# Reading a nanobody interface on an archaeal RelE/StbE toxin

The target was an archaeal mRNA interferase toxin of the RelE/StbE family, from a type II toxin-antitoxin system, or possibly one domain of it.

Target sequence: MSYTARLSKSFIKSVKVFPKDVKERIAESVKEILSNPYSGVQLVGGLKGFWKKRIGKYRIVYEIDEDNKLVLFLDVGLRSKIYSRMKR

Starting nanobody: EVQLQESGGGLVQAGGSLRLSCAASGSIGSDYFMGWYRQAPGKQREVVAVILSDGRTNYVDSVKGRFTISRDNAKNTVYLQMNSLKPEDTAVYYCNVILFGGGLTQEWGKGTLVTVSS

Modelled complex:
Amino acid sequence: MSYTARLSKSFIKSVKVFPKDVKERIAESVKEILSNPYSGVQLVGGLKGFWKKRIGKYRIVYEIDEDNKLVLFLDVGLRSKIYSRMKR
Amino acid sequence: EVQLQESGGGLVQAGGSLRLSCAASGSIGSDYFMGWYRQAPGKQREVVAVILSDGRTNYVDSVKGRFTISRDNAKNTVYLQMNSLKPEDTAVYYCNVILFGGGLTQEWGKGTLVTVSS
């Protein structure tokens, strides 16, 4: 069963600054995540409940709302930057 | 770019029906999700119904059997038929589109108020 997406304001803002080819790779990865959100990697510690998927050197971070079949896309960016922005 | 215009909101008695419309202007292609979200006072915006790129539909449990989402591709318009309305359906209803072509974009409508009185 395919999931519905919700793109956060942070996620869209991050996407806008990428070159066209990276934006297209992000769009493809969003569709892949929606077809199987549990194929990503669940984060641990203070980020428990969040998931990530790799796109080359970039990461997409998201949450899964199974009750609504909804994936909330939270952020995308370089591995070294995205975890510090998410850290609590 | 793409702009969304909702219509069809209003005041209705419990048990009544309303049909919401959302027209998309601009080029949206064929690879998109469109849907309806709602936000009641003091609550977060929640998904109501979405049509996926391939025409499949998803609904939140609380509206299944009562609400039907449909799409007219020739008019780039999505409809939400809302039957058996309840006071808890009272909210501002927002149209949303996610475009996958051209590198992923999202647009929201301004919202249309639905009030269901007992």

All structures and binding changes here came from computation, and none was measured in the lab. Residues are numbered sequentially along each chain, not by an antibody scheme.

The nanobody began with its CDR2 loop against the target's N-terminus: Arg56 and Asn58 hydrogen-bonded to target Ser2, and Val50 and Asn58 met target Thr4. Framework residues Tyr37 and Arg45 hydrogen-bonded to the target strand at Ala5 and Arg6. In CDR3, Ile98 and Gln106 lay on that strand, while Phe100 and Leu104 reached the target's helical surface. Asp31 of CDR1 formed a salt bridge with target Lys31.

Each round made substitutions in the parent, the best design up to that point. Substituted residues always belong to the binder.

## Round 1: Phe33 to Asn, Leu52 to Asn, Thr105 to Ser

Phe33 in CDR1 rested on target Leu34, Leu52 in CDR2 grazed target Ser2 and Tyr3, and Thr105 in CDR3 had no steady contact. The variant was predicted to bind more tightly and became the parent.

Asn52 hydrogen-bonded to target Ser2 and the Tyr3 backbone, Asn33 only brushed Leu34, and Ser105 stayed clear. Binder Phe100 gained target Val30, while binder Asn58 lost its bond to Thr4. An amide plausibly suits exposed backbone better than leucine does, but no single substitution can take the credit.

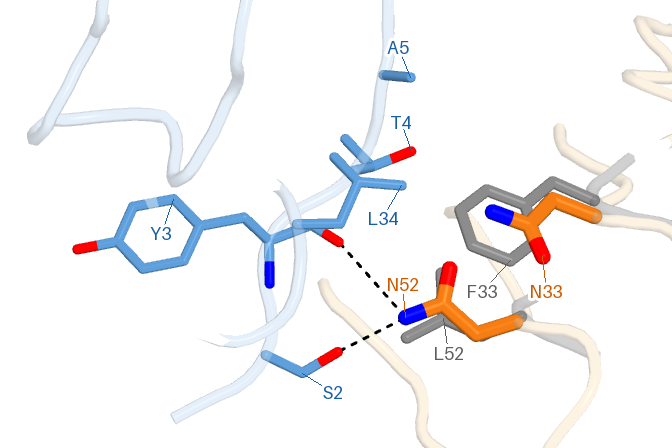
Leu52 to Asn and Phe33 to Asn near target Ser2, Tyr3 and Leu34, with old side chains gray, new ones orange and target residues blue. Throughout, dashed lines are the polar contacts of just the one model drawn; only those that persist from model to model count as bonds in the text.

## Round 2: Arg56 to Lys

Arg56 in CDR2 now only skimmed target Met1 and Ser2. With lysine there, the model expected stronger binding, and the substitution was carried forward.

Lys56 made equally faint contact, but binder Asn52 gained a hydrogen bond to the target's Met1 backbone and binder Asn58 regained Thr4. The slimmer side chain may have let its neighbours settle.

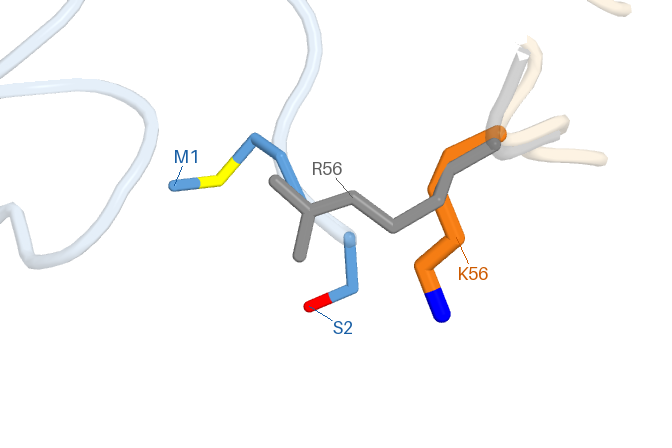
Arg56 to Lys beside target Met1 and Ser2.

## Round 3: Asn58 to Gly, Phe100 to Leu, Leu104 to Ile

Asn58 hydrogen-bonded to target Ser2 and Thr4, Phe100 covered target Val30 and Lys31, and Leu104 sat among target Leu7, Phe11 and Ala27. The prediction was a far worse binder, so the parent stayed.

Gly58 made no lasting contact, Leu100 kept only Lys31, and Ile104 traded Leu7 for Ile26 and Val30. Any of these losses could have mattered.

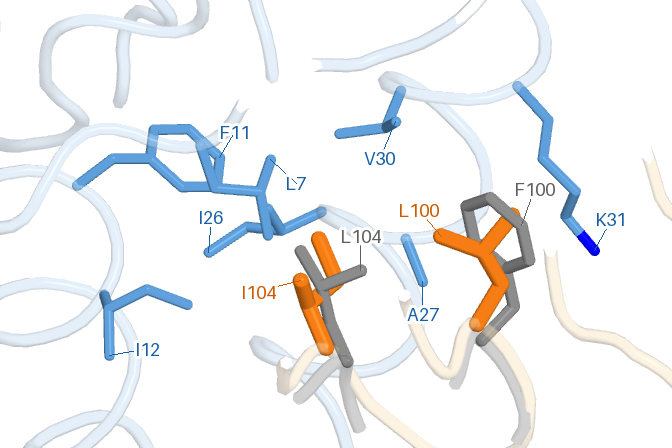
Leu104 to Ile and Phe100 to Leu among target Leu7, Phe11, Ile26, Val30 and Lys31.

## Round 4: Asp54 to Gly, Asn58 to Asp, Phe100 to Leu

Asp54 in CDR2 lightly touched target Met1, Asn58 bonded to target Ser2 and Thr4, and Phe100 lay over target Val30 and Lys31. This variant was predicted to bind much less tightly and was dropped.

The model could not place it reliably. Rounds 3 and 4 shared Leu100 and the loss of Asn58, so their effects could not be separated.

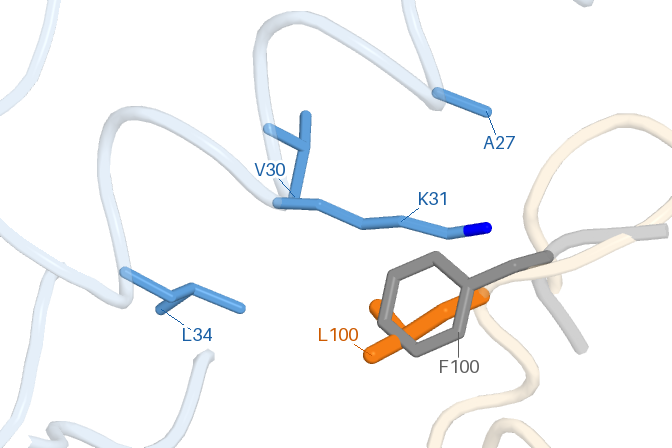
Phe100 to Leu near target Ala27, Val30, Lys31 and Leu34.

## Round 5: Ile98 to Trp, Phe100 to Arg, Gly103 to Gln

In CDR3, Ile98 contacted target Ala5 and Leu7, Phe100 met target Val30 and Lys31, and Gly103 grazed target Lys23 and Glu24. So altered, the nanobody was expected to bind far more weakly, and the parent was kept.

No dependable pose emerged. Tryptophan may have crowded the strand, or arginine may have been repelled by Lys31.

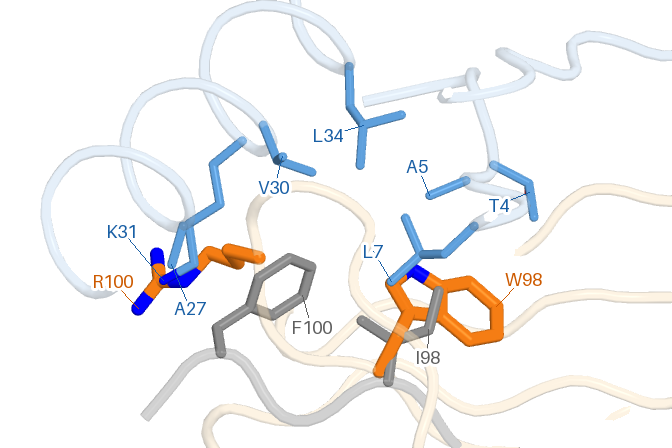
Ile98 to Trp and Phe100 to Arg, overlaid on the parent's pose near target Ala5, Leu7, Val30 and Lys31.

## Round 6: Val50 to Lys

Val50 in CDR2 pressed against target Thr4. The model rated the lysine variant a much poorer binder, and valine stayed.

Its placement was uncertain. A long, charged side chain probably fitted badly where a compact, nonpolar one had met the strand.

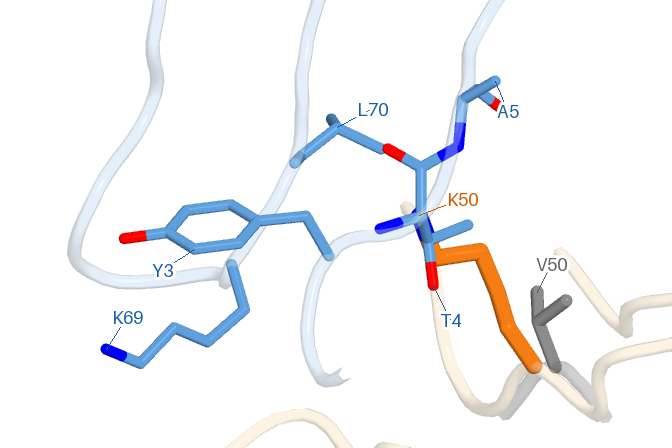
Val50 to Lys, overlaid on the parent's pose near target Thr4, Lys69 and Leu70.

## Round 7: Asn52 to Ser, Gly103 to Asp, Leu104 to Ile

Asn52 bonded to the target backbone at Met1 and Tyr3, Gly103 skimmed target Lys23 and Glu24, and Leu104 contacted target Leu7, Phe11 and Ala27. Predicted binding fell far below the parent's, and the variant was set aside.

The pose shifted. Asp103 touched target Lys16 and formed a salt bridge with Lys23, but Ser52 lost steady contact and Ile104 exchanged Leu7 for Ile26. The new charge pair apparently could not offset the disruption.

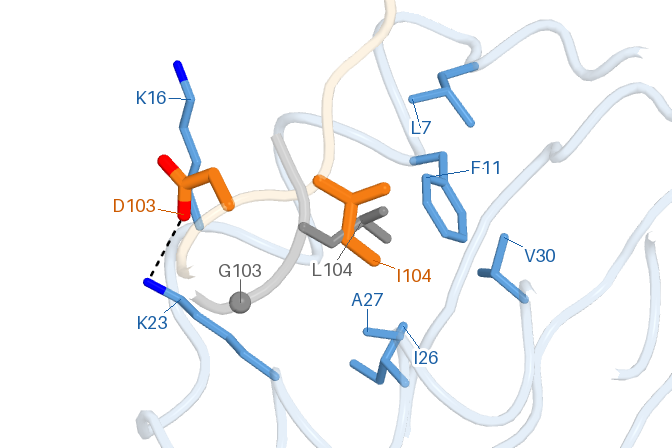
Leu104 to Ile and Gly103 to Asp near target Phe11, Lys16, Lys23 and Ile26.

## Round 8: Gln106 to Ile

Gln106 in CDR3 hydrogen-bonded to the backbone of target Leu7 and lay against Leu7 and Ile12. With isoleucine, the nanobody was expected to bind much less strongly, so glutamine remained.

Ile106 still touched Leu7, but its side chain cannot hydrogen-bond, a likely cause. The binder's framework also lost packing against target Arg6 and Asn68.

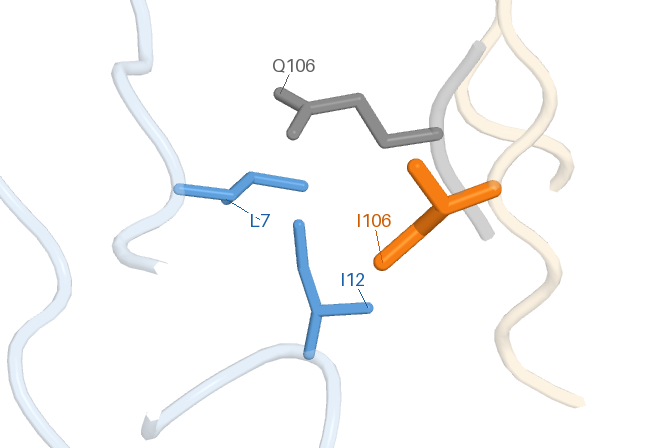
Gln106 to Ile beside target Leu7 and Ile12.

## Round 9: Gly103 to Glu

Gly103 made only glancing contact with target Lys23 and Glu24. The prediction was a far weaker binder, which was not kept.

Glu103 formed a salt bridge with Lys23, yet binder Asn52 and Asn58 lost hydrogen bonds to target Met1 and Thr4. Every replacement of Gly103 came in a poorer variant, so the loop may need glycine's flexibility or small size.

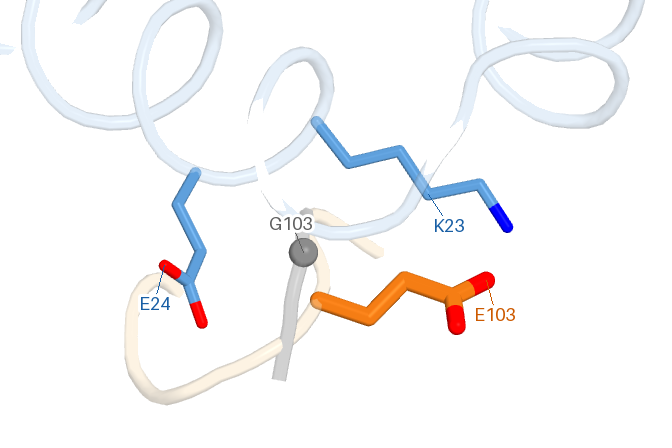
Gly103 to Glu beside target Lys23 and Glu24.

## Round 10: Asn58 to Ile

Asn58 in CDR2 hydrogen-bonded to target Thr4 and the Ser2 backbone. The isoleucine variant was predicted to bind far more tightly and became the parent.

Ile58 lay along target Ser2, Tyr3 and Thr4, while binder Asn52 gained packing and a hydrogen bond at Thr4. The site seemed to reward nonpolar bulk, which the earlier glycine and aspartate lacked, with a neighbour supplying the polar contact.

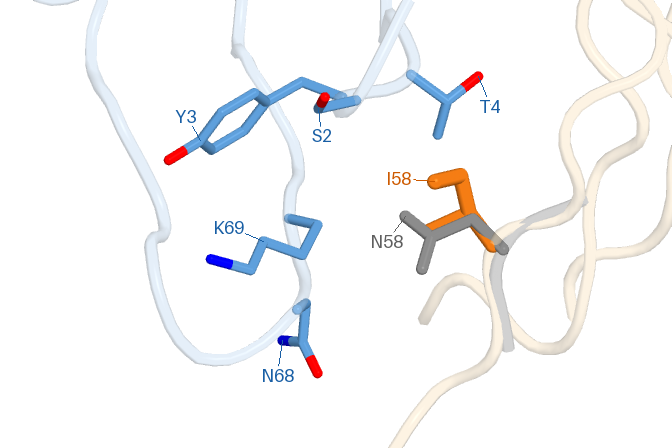
Asn58 to Ile near target Ser2, Tyr3 and Thr4.

## Round 11: Val50 to Thr

Val50 sat against target Thr4. With threonine in its place, the model expected far weaker binding, and the parent stood.

The complex could not be modelled with confidence. Threonine is nearly valine's shape, so this result and the lysine one together suggested that the position resists polarity.

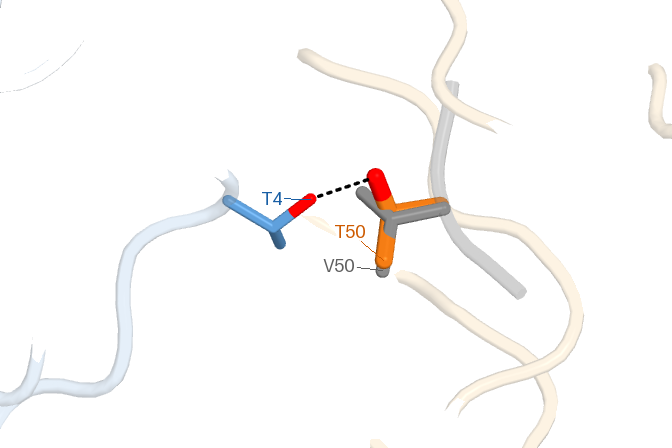
Val50 to Thr beside target Thr4.

## Round 12: Asn52 to Ala

Asn52 hydrogen-bonded to target Thr4 and to the Met1 and Tyr3 backbone. Alanine gave a much worse predicted binder and was discarded.

Ala52 touched only Met1, and even binder Gln106 lost its bond to target Leu7. The amide's hydrogen bonds probably helped position the wider interface.

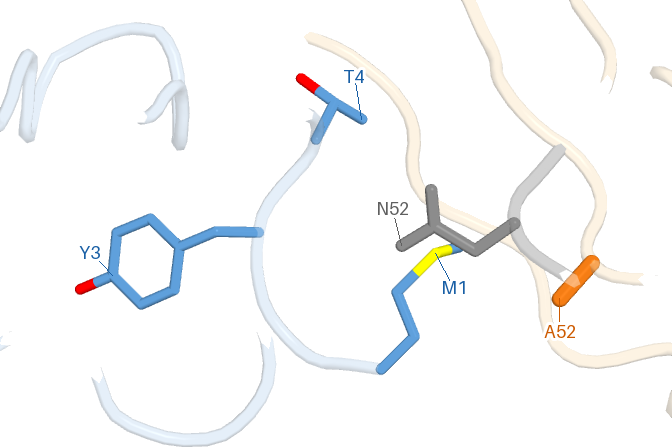
Asn52 to Ala near target Met1, Tyr3 and Thr4.

## Round 13: Asn52 to Phe

Asn52 both packed against and hydrogen-bonded to the target's N-terminus. The phenylalanine variant was predicted to bind far less tightly, so asparagine stayed.

Phe52 lay against target Met1, Ser2 and Tyr3 without hydrogen bonds, and the framework lost packing at target Arg6 and Asn68. Bulk apparently could not replace the amide, although it had helped at nearby position 58.

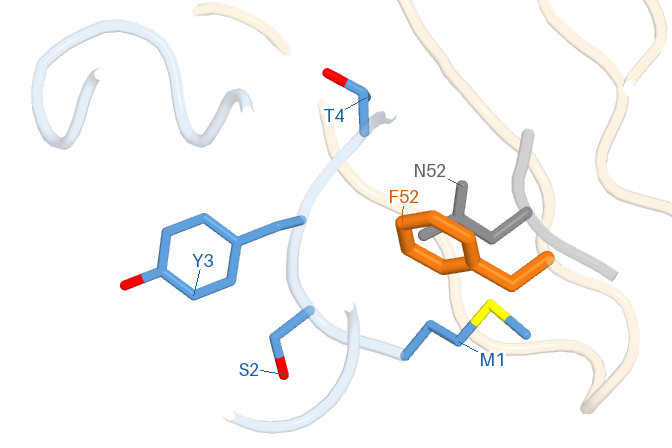
Asn52 to Phe near target Met1, Ser2, Tyr3 and Thr4.

## Round 14: Leu104 to Lys

Leu104 in CDR3 nestled among target Leu7, Phe11, Val15 and Ala27. With lysine, binding was expected to be much weaker, and the parent was retained.

No reliable pose was found. Burying a charge in this hydrophobic patch was probably too costly.

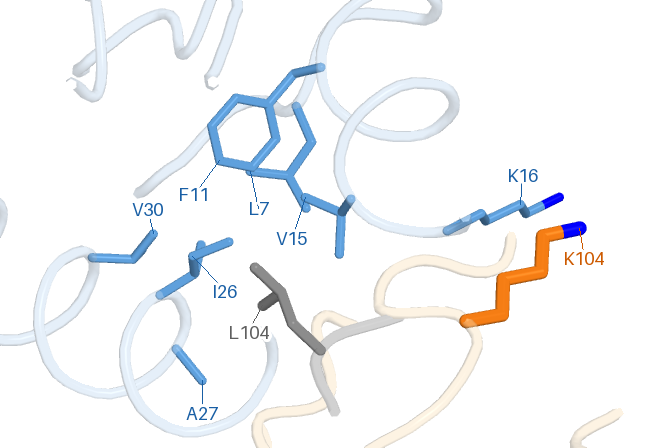
Leu104 to Lys, overlaid on the parent's pose among target Leu7, Phe11, Val15 and Ala27.

## Round 15: Asn52 to Arg, Leu104 to Thr, Gln106 to Glu

Asn52 held target Met1, Tyr3 and Thr4, Leu104 occupied the hydrophobic patch, and Gln106 bonded to the target's Leu7 backbone. The model judged this a far poorer binder, and it was dropped.

It had no trustworthy pose. Each substitution disturbed a position that had proved sensitive alone, so none could be singled out.

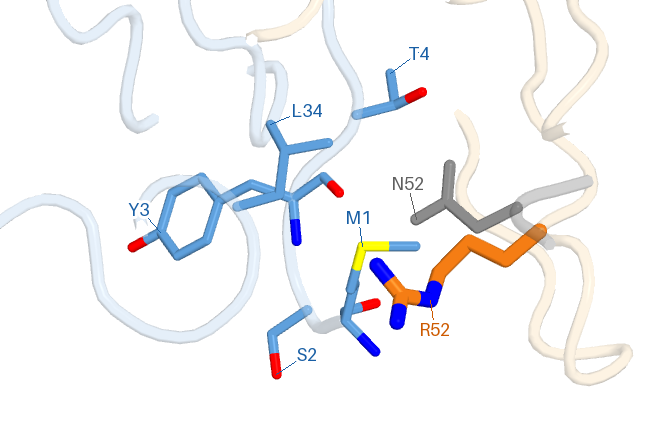
Asn52 to Arg, overlaid on the parent's pose near target Met1, Ser2, Tyr3 and Thr4.

## Round 16: Leu104 to Phe

Leu104 contacted target Leu7, Phe11, Val15 and Ala27. The variant was predicted to bind about as tightly as the parent, which stayed in place.

Phe104 kept those contacts and added target Ile26 and Val30. The patch seemed to accept a larger hydrophobic group, but the contacts did not explain why it brought no gain.

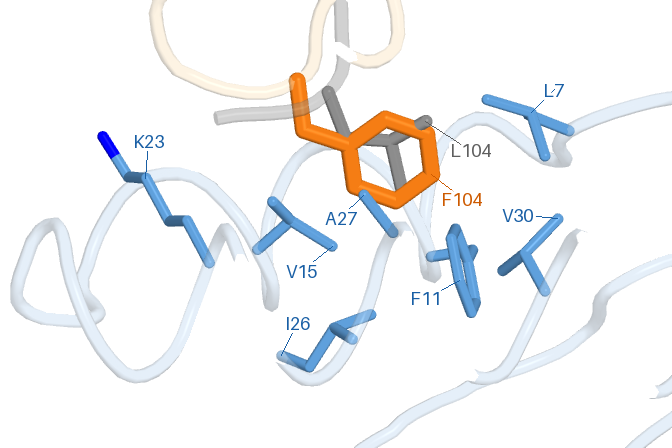
Leu104 to Phe among target Leu7, Phe11, Val15, Ile26, Ala27 and Val30.

## Round 17: Phe100 to Glu

Phe100 lay across target Val30 and Lys31. With glutamate, the nanobody was expected to bind far less strongly, so phenylalanine remained.

The model found no convincing placement. Although glutamate might have paired with Lys31, the site seemed to need a broad nonpolar face, consistent with the leucine and arginine variants.

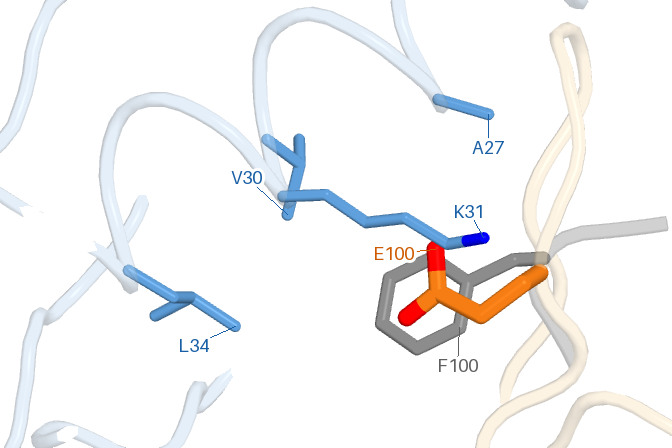
Phe100 to Glu, overlaid on the parent's pose near target Val30 and Lys31.

## The resulting design

The best design came from round 10 and carried Phe33 to Asn, Leu52 to Asn, Arg56 to Lys, Asn58 to Ile and Thr105 to Ser. Its interface was confidently modelled, and its predicted binding was far stronger than the starting design's.

Final nanobody: EVQLQESGGGLVQAGGSLRLSCAASGSIGSDYNMGWYRQAPGKQREVVAVINSDGKTIYVDSVKGRFTISRDNAKNTVYLQMNSLKPEDTAVYYCNVILFGGGLSQEWGKGTLVTVSS

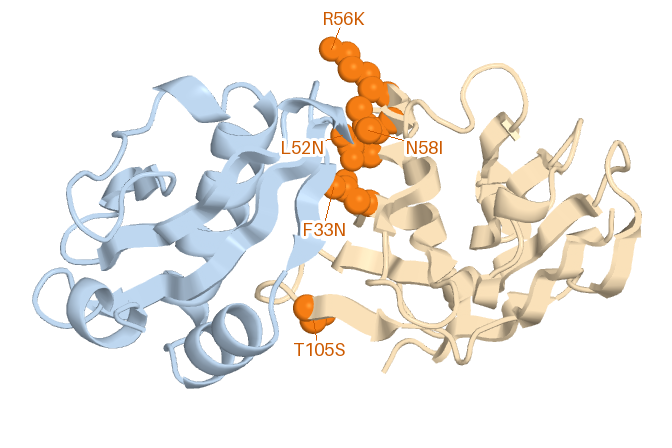
The final complex, with the target pale blue, the binder pale orange and side chains that differ from the start as orange spheres.

## What this target wants from a binder

Along the target's N-terminus, the predictions favored a small, nonpolar valine at binder position 50, a hydrogen-bonding asparagine at 52 and a hydrophobic isoleucine at 58. Lysine was preferred to arginine at 56, and glutamine at 106 supplied a bond to the target's Leu7 backbone.

On the helical surface, they favored phenylalanine at 100 over target Val30 and Lys31, glycine at 103, and leucine or phenylalanine at 104 in the patch around target Phe11. Binder Asp31, Tyr37, Arg45, Val47 and Ile98 also carried contacts, but none was tested alone.

The predictions argued against polarity at 50, charge at 100 or 104, and removing the amides at 52 or 106. They also discouraged giving up Gly103 for a salt bridge with target Lys23.